Engineer: The target is DNA polymerase III subunit tau from Oscillospiraceae, possibly a single domain of it: MIHGEKGLGKKTLARWIAAALLCERQTGEPCGICRTCRMIADGAHPDVMVAKANSNGNYIVDDSIRPIVAEAPVAPNEARMKVYIIPDLDLSVNTVIQVQNILLKVIEEPPEHTAIILTARSKEIFLPTIISRVLSLGMTSVTEAESMECLQEKYPAVAPALISEAVSAGRGNIGRCVEYLEHSQFFDSVKLARGLCDAMCSGNEYDVLKTLFVADGKKTLLREGLSLFQEILRDSAAFRLGGESEKSVSCAKEGAKTLSRSLSSDQAVRLYDIVSDYIGRIDANCNISLTINSLAGQIYSVTGK

The starting design is a minibinder of 74 residues: SFFDVFDRLMDRFEEQIAATKDKEKKEKVLNYAIRQIRLSLQPLLQNGGSAEAVKRFFEKADKHVATMKELAAQ

In silico complex, binder last:
Amino acid sequence: MIHGEKGLGKKTLARWIAAALLCERQTGEPCGICRTCRMIADGAHPDVMVAKANSNGNYIVDDSIRPIVAEAPVAPNEARMKVYIIPDLDLSVNTVIQVQNILLKVIEEPPEHTAIILTARSKEIFLPTIISRVLSLGMTSVTEAESMECLQEKYPAVAPALISEAVSAGRGNIGRCVEYLEHSQFFDSVKLARGLCDAMCSGNEYDVLKTLFVADGKKTLLREGLSLFQEILRDSAAFRLGGESEKSVSCAKEGAKTLSRSLSSDQAVRLYDIVSDYIGRIDANCNISLTINSLAGQIYSVTGK
Amino acid sequence: SFFDVFDRLMDRFEEQIAATKDKEKKEKVLNYAIRQIRLSLQPLLQNGGSAEAVKRFFEKADKHVATMKELAAQ
């Protein structure tokens, strides 16, 4: 099982492990040049199967999961092993427990030539019976220098200043950096979180309200933006206590430093908890417009003017 | 209408800020008026406020906030 924050390269590591298991050289790592390694890199190897979720991110048990259990005892087509990759299992919120119960049959007594690789953002969603039977690999962020190097290699035509902006936003999470460069939803979520930070530093309750309403009717944008804002609040609290700049994690290191001058650590913690409550309301499908209007008021009540 | 009532409320705050000499008291009136903007938005949202009505609300609020900030700085 490979676990860690979204965008850390869990699927890439899963494919690398599959290549290491199936590589014709069998040196403990993939050679990268044999037919098997090349087919795995292209996603074309018949003995490496990647399970597919539906358009909502949920695994349909009868279509995607039960066939794995049924097929697992069958010998590989051409490689020495079969590998099943089940990505992002924690995102299959409607079926996550059902999927695990079905996979237990294979995980408890795996066929000799079958490996199963699970990925998730957290191992907390897994049954204890699964955790006790799998090898767990936790992934952490890379250094900013490593993010810079990776992005420069992947996007050689992009100006270095734009690469630097993406690393500032995504930090050591390469997937987030890529999303920023591609102007995906993460790009907009960063703008929202930074906008909230700026409004608190130099604005008033109206500026906070106006910033939040940019995300009105956009549940996913609001949720992600608020989560990023929580990272900024954490950095602010740490800077207030004399925390080191290199240990900051948010998309707004300089904004968090500025915020720490006017926001006490107690206020930052209280705001963090309030934002957590409001993310919960958003996940519970409360009216978005009323929820963010209420949140603006709660932010004001903590900062106290 | 809702927007007429809102404009009259904001006009009263603008007059109050302009009439206040103490800079600290101007700031308190400004902050109270800004809170009333947020509170005014709530019934608009509860009564099925359209995206167009919300957009119009913020267009009007932007103008009133700018005016009140100018008056508070004097």

Where does it sit?

Analyst: Its second and third helices lie against two mostly helical stretches of the target, Asn204 to Phe213 and Ser289 to Tyr300. The site mixes aromatic and greasy side chains, such as Tyr206, Leu209, Phe213 and Leu290, with polar ones, such as Glu205, Lys210 and Asn293. Residues numbered 204 and above are the target's, and the lower numbers are the binder's. All structures and binding effects here are predicted by computation, not measured in a laboratory.

Engineer: With the starting design as the running best, what comes of Gln42 to Arg in helix 2?

Analyst: Computed binding stays about level, so the edit is not kept. Both side chains only graze the target's Leu290 and Asn293, and the added charge finds no partner. Arg38 loses its backbone hydrogen bond to Asn293 and Leu41 its contact there, at no evident cost.

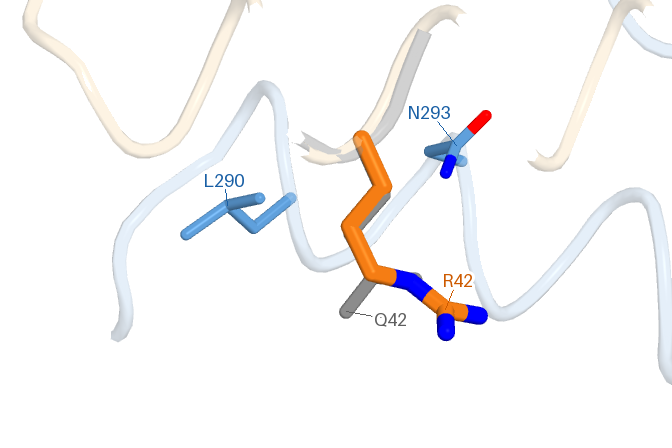
Gln42 to Arg beside Leu290 and Asn293, with the old side chain in gray, the new one in orange and target residues in blue. Only one of the repeated predictions is pictured each time, with dashes for its possible hydrogen bonds; the text follows the consensus of the predictions, so the two can differ.

Engineer: What about Phe58 to Leu, in helix 3?

Analyst: Computed binding goes down. Phenylalanine spans Tyr206, Leu209, Lys210 and Phe213, while leucine keeps only the Phe213 contact and the backbone hydrogen bond to Tyr206. Leu41, Leu45 and Gln46 also lose some packing. Leucine is hydrophobic too, but probably too small to cover this patch.

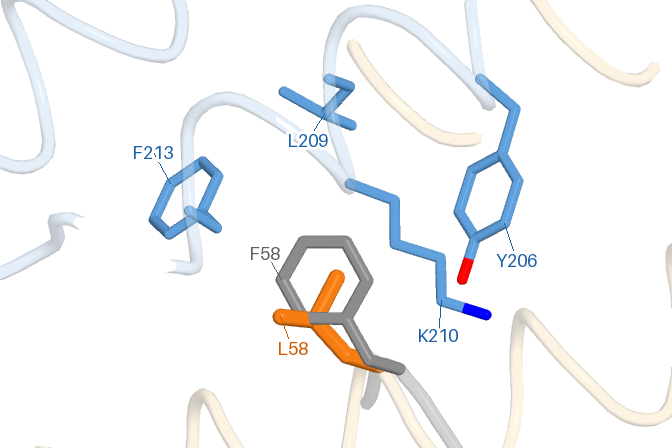
Phe58 to Leu, with the target's Tyr206, Leu209, Lys210 and Phe213.

Engineer: Further along that helix, how does Val65 to Leu fare?

Analyst: There is no real change in computed binding, and valine stays. Either residue rests against Tyr206, so the extra carbon reaches nothing new. The backbone hydrogen bonds from Arg38 to Asn293 and from Asp62 to Tyr206 drop out without a clear penalty.

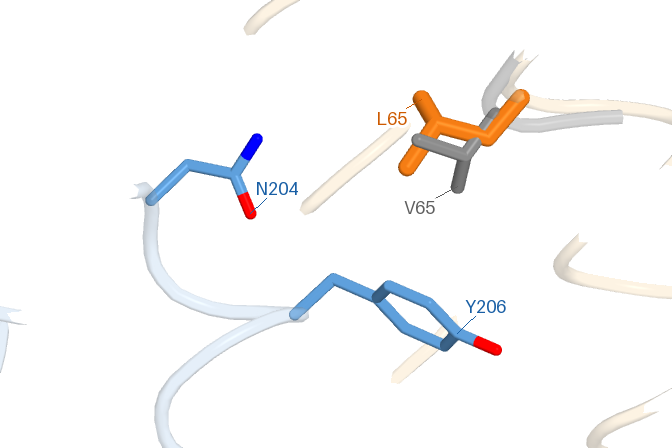
Val65 to Leu, near the target's Asn204 and Tyr206.

Engineer: And Asp62 to Phe, also in helix 3?

Analyst: Computed binding goes down sharply, and the variant cannot be placed reliably on the target. Aspartate lies against Tyr206, hydrogen bonds to it and forms a salt bridge with Lys210. A phenyl ring offers neither charge nor a hydrogen-bonding group and needs more room, any of which could explain the loss.

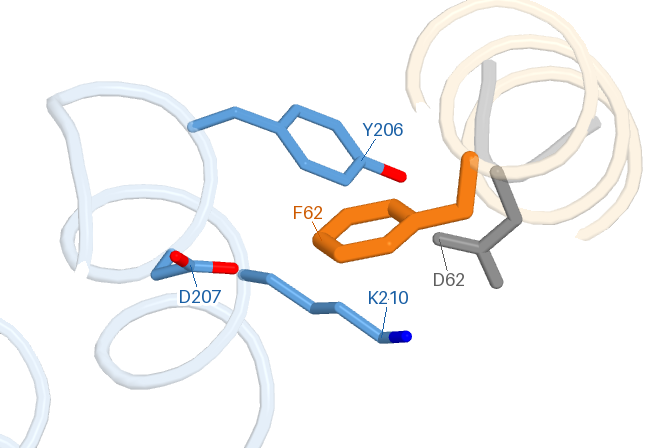
Asp62 to Phe, laid onto the earlier design's pose, with the target's Tyr206, Asp207 and Lys210.

Engineer: Back in helix 2, what does Arg35 to Val do?

Analyst: It leaves computed binding about where it was and is not adopted. Arginine only brushes Glu205, whereas valine leans on Tyr300. Meanwhile Ile34 loses contact with Asn204, and Arg38 with Leu209. This arginine seems to contribute little, despite the opposite charge nearby.

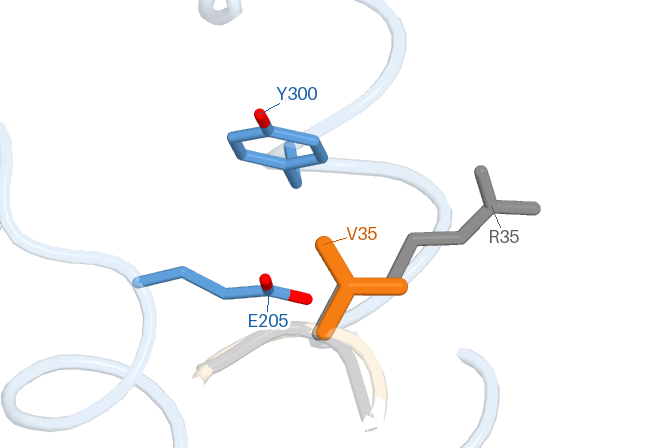
Arg35 to Val, with the target's Glu205 and Tyr300.

Engineer: The next step is Leu45 to Gln, later in helix 2.

Analyst: Computed binding goes down a long way. Leucine nestles among Phe213, Ser289, Leu290 and Asn293. Glutamine gives up Phe213 but hydrogen bonds to Asn293 and the backbone of Ser289. Arg38 gains a hydrogen bond to Asn293, while Leu41 loses its packing there and Asp62 its packing against Tyr206. The new bonds apparently cannot make up for leucine's fit.

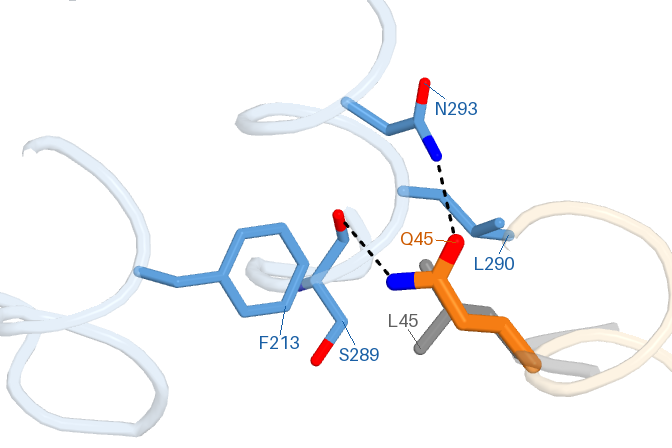
Leu45 to Gln, among the target's Phe213, Ser289, Leu290 and Asn293.

Engineer: What happens with Phe58 to Asp?

Analyst: Computed binding goes down steeply, and no dependable bound arrangement emerges. The ring that covered Tyr206, Leu209, Lys210 and Phe213 gives way to a short, charged group that is costly to bury. Taken with the leucine result, this suggests a need for a large nonpolar side chain.

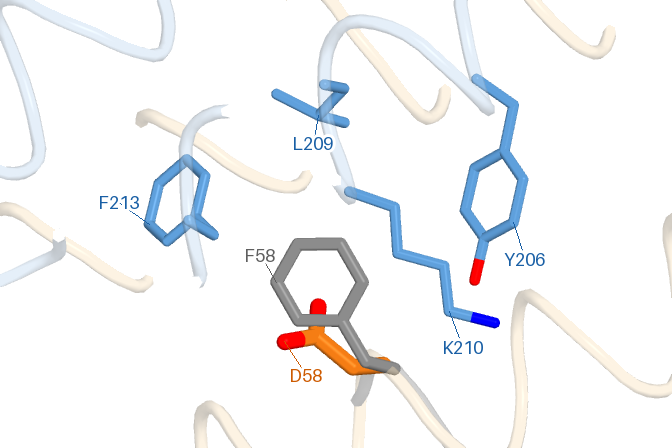
Phe58 to Asp, laid onto the earlier design's pose, with the target's Tyr206, Leu209, Lys210 and Phe213.

Engineer: How about Arg35 to His?

Analyst: Computed binding goes up, and this design becomes the running best. Where arginine only skims Glu205, histidine sits against it and forms a hydrogen bond. The compact ring may hold a donor at the right distance, which the long, flexible arginine does not manage and valine cannot supply.

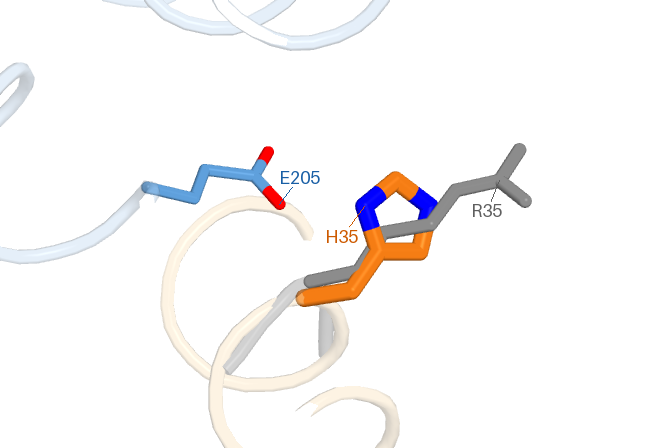
Arg35 to His, beside the target's Glu205.

Engineer: With His35 in place, what does Leu45 to Gln give?

Analyst: Again computed binding goes down heavily. Leucine here touches Ser289, Leu290 and Asn293, and glutamine makes the same hydrogen bonds as before. Arg38 gains a bond to Asn293, but Leu41 loses its contact with that residue, and Gln42 loses a hydrogen bond it makes there in the running best. The penalty holds in both backgrounds.

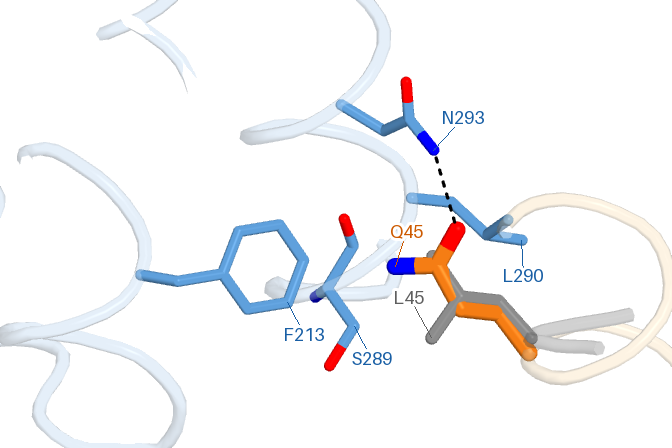
Leu45 to Gln, with the target's Phe213, Ser289, Leu290 and Asn293.

Engineer: What is the result of Ala61 to Arg, in helix 3?

Analyst: Computed binding goes down by a wide margin, and the variant's position on the target becomes uncertain. Alanine's methyl group lies directly against Tyr206. There is probably no space at that spot for a long side chain, let alone a charged one.

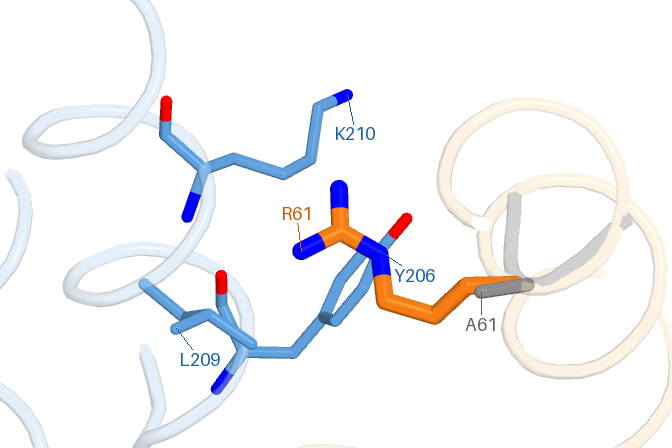
Ala61 to Arg, laid onto the earlier design's pose, with the target's Tyr206, Leu209 and Lys210.

Engineer: And Ala61 to Met?

Analyst: Here too, computed binding goes down sharply. Methionine still touches Tyr206, and His35 loses its packing against Glu205, which hardly accounts for so large a drop. Since a neutral and a charged replacement both fare badly, size is the likelier problem.

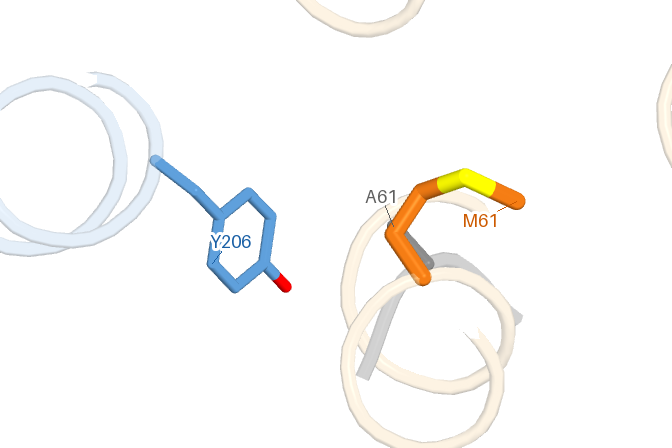
Ala61 to Met, against the target's Tyr206.

Engineer: What follows from Arg38 to Ile, in helix 2?

Analyst: Computed binding goes down. Arginine links both stretches of the site, forming a salt bridge with Glu205, hydrogen bonding to the backbone of Asn293 and lying along Leu209, Ala296 and Gly297. Isoleucine touches Glu205 and Leu209 and keeps the bond from its own backbone to Asn293, but loses the rest. His35 trades packing with Glu205 for Tyr300, and Gln42 loses its bond to Asn293. Reach and charge both seem to matter.

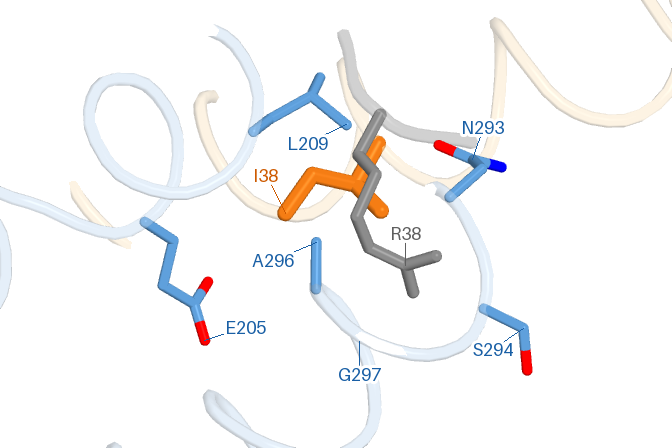
Arg38 to Ile, with the target's Glu205, Leu209, Asn293, Ser294, Ala296 and Gly297.

Engineer: Where does Leu45 to Ser lead?

Analyst: Computed binding goes down, though less than with glutamine. Serine touches only Leu290, giving up Ser289 and Asn293. Arg38 gains a hydrogen bond to Asn293, while Ile34, His35 and Leu41 each lose some packing. The short side chain probably leaves this space underfilled.

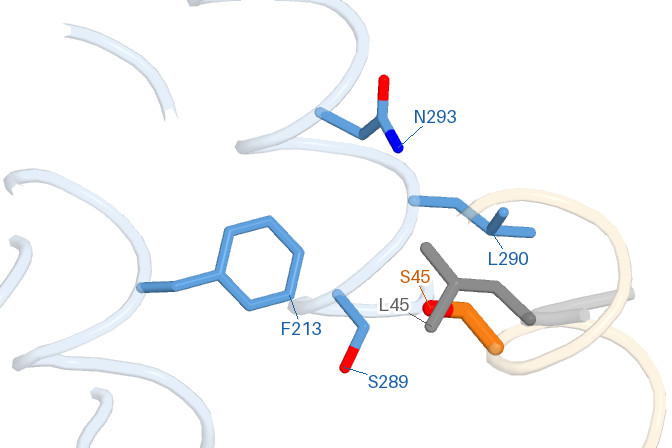
Leu45 to Ser, with the target's Phe213, Ser289, Leu290 and Asn293.

Engineer: And Leu45 to Met?

Analyst: With methionine, computed binding goes down a great deal. It keeps leucine's contacts and also reaches Phe213, so its own contacts do not explain the drop. Elsewhere, His35 loses packing with Glu205, and Leu41 and Gln42 lose their hold on Asn293. Leucine's branched shape may be what fits, with the longer methionine and glutamine disturbing their neighbors and serine falling short.

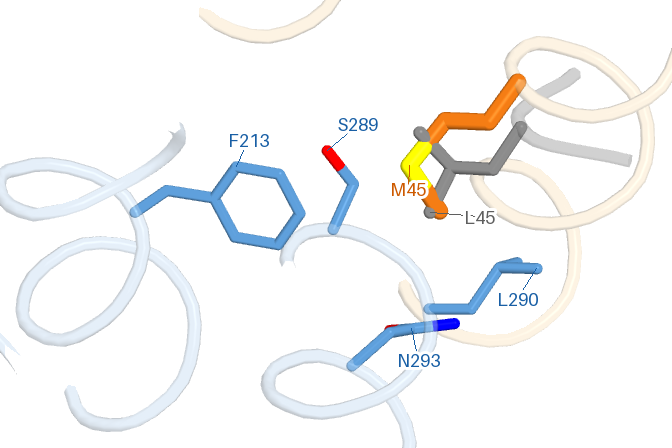
Leu45 to Met, among the target's Phe213, Ser289, Leu290 and Asn293.

Engineer: What does Ile34 to Thr do, earlier in helix 2?

Analyst: Computed binding goes up, so Thr34 joins His35 in the running best. Isoleucine touches Asn204, Glu205 and Tyr206. Threonine drops Glu205, and Val54 loses contact with Phe213, so the contacts offer no explanation for the gain. A smaller, more polar side chain may simply suit the surroundings of Asn204 and Glu205.

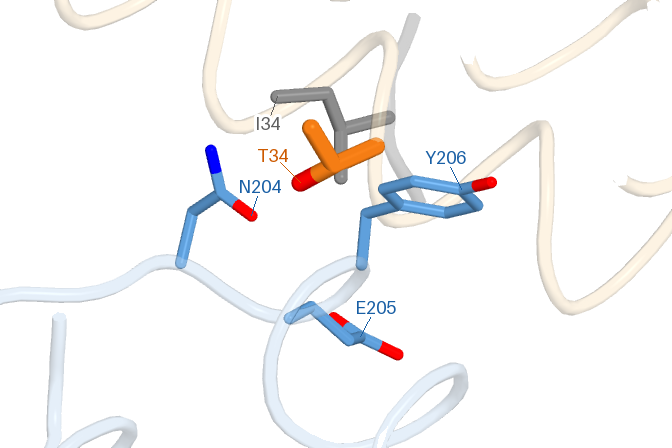
Ile34 to Thr, with the target's Asn204, Glu205 and Tyr206.

Engineer: On that design, how does Gln42 to Arg turn out?

Analyst: Computed binding is essentially unchanged, and glutamine stays. As in the starting design, both residues make only glancing contact with Leu290 and Asn293, which suggests a position at the fringe of the interface.

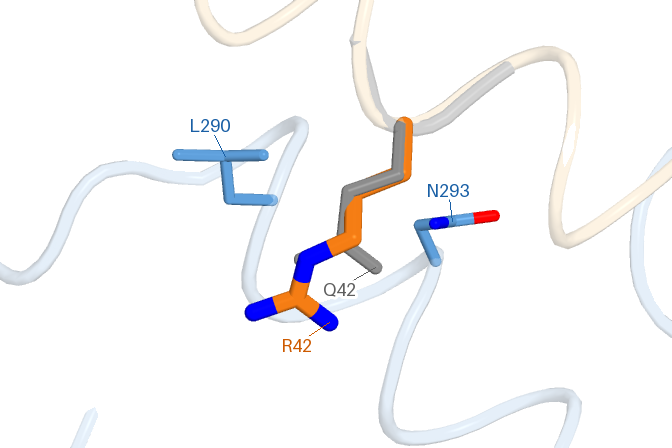
Gln42 to Arg, beside the target's Leu290 and Asn293.

Engineer: What about its neighbor, Leu41 to Gly?

Analyst: Computed binding goes down. Leucine fits against Leu209, Phe213 and Asn293, whereas glycine has no lasting contact with the target. An added hydrogen bond from Arg38 to Asn293 does not compensate. The edit probably leaves a gap, and glycine may also loosen the helix.

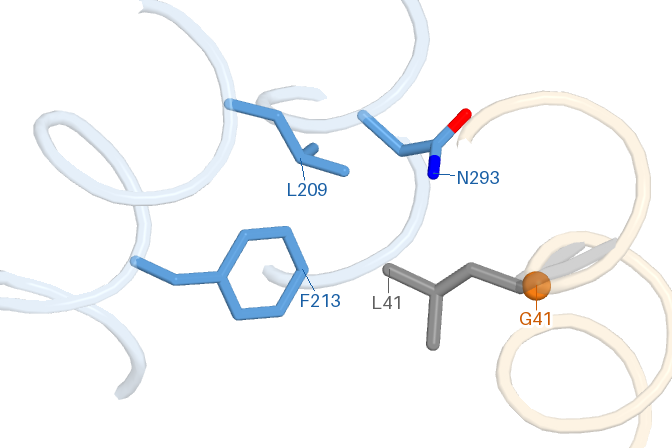
Leu41 to Gly, with the target's Leu209, Phe213 and Asn293.

Engineer: Which design is best overall?

Analyst: The one carrying Arg35 to His and Ile34 to Thr. Its computed binding is far above that of the start, and its interface is predicted with confidence. Its sequence is: SFFDVFDRLMDRFEEQIAATKDKEKKEKVLNYATHQIRLSLQPLLQNGGSAEAVKRFFEKADKHVATMKELAAQ

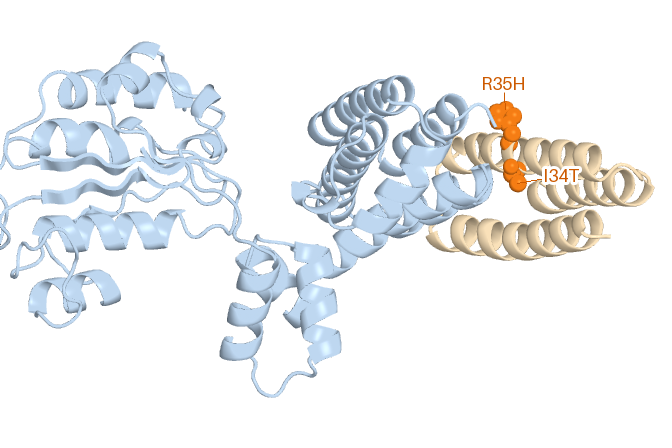
The whole final complex, with the target in pale blue, the binder in pale orange and the side chains that differ from the start as orange spheres.

Engineer: So what does this target want from a binder?

Analyst: The predictions favor a closely fitted nonpolar center. That means a broad aromatic ring at binder position 58 over the target's Tyr206, Leu209 and Phe213, with leucines at 41 and 45 facing Phe213 and Asn293. Tyr206 is also surrounded by Ile37, Val65 and Ala61, which appears to need a small side chain.

Around that center, they favor well-placed polar groups: Asp62 for Tyr206 and Lys210, Arg38 for Glu205 and Asn293, His35 for a hydrogen bond to Glu205, and the small Thr34 beside Asn204. Positions 42 and 65 tolerate the replacements tried, without benefit.

They argue against enlarging Ala61, shrinking Phe58 or Leu41, and putting nonpolar residues in place of Arg38 or Asp62. They also disfavor exchanging Leu45, even for a side chain that adds hydrogen bonds or touches more of the target.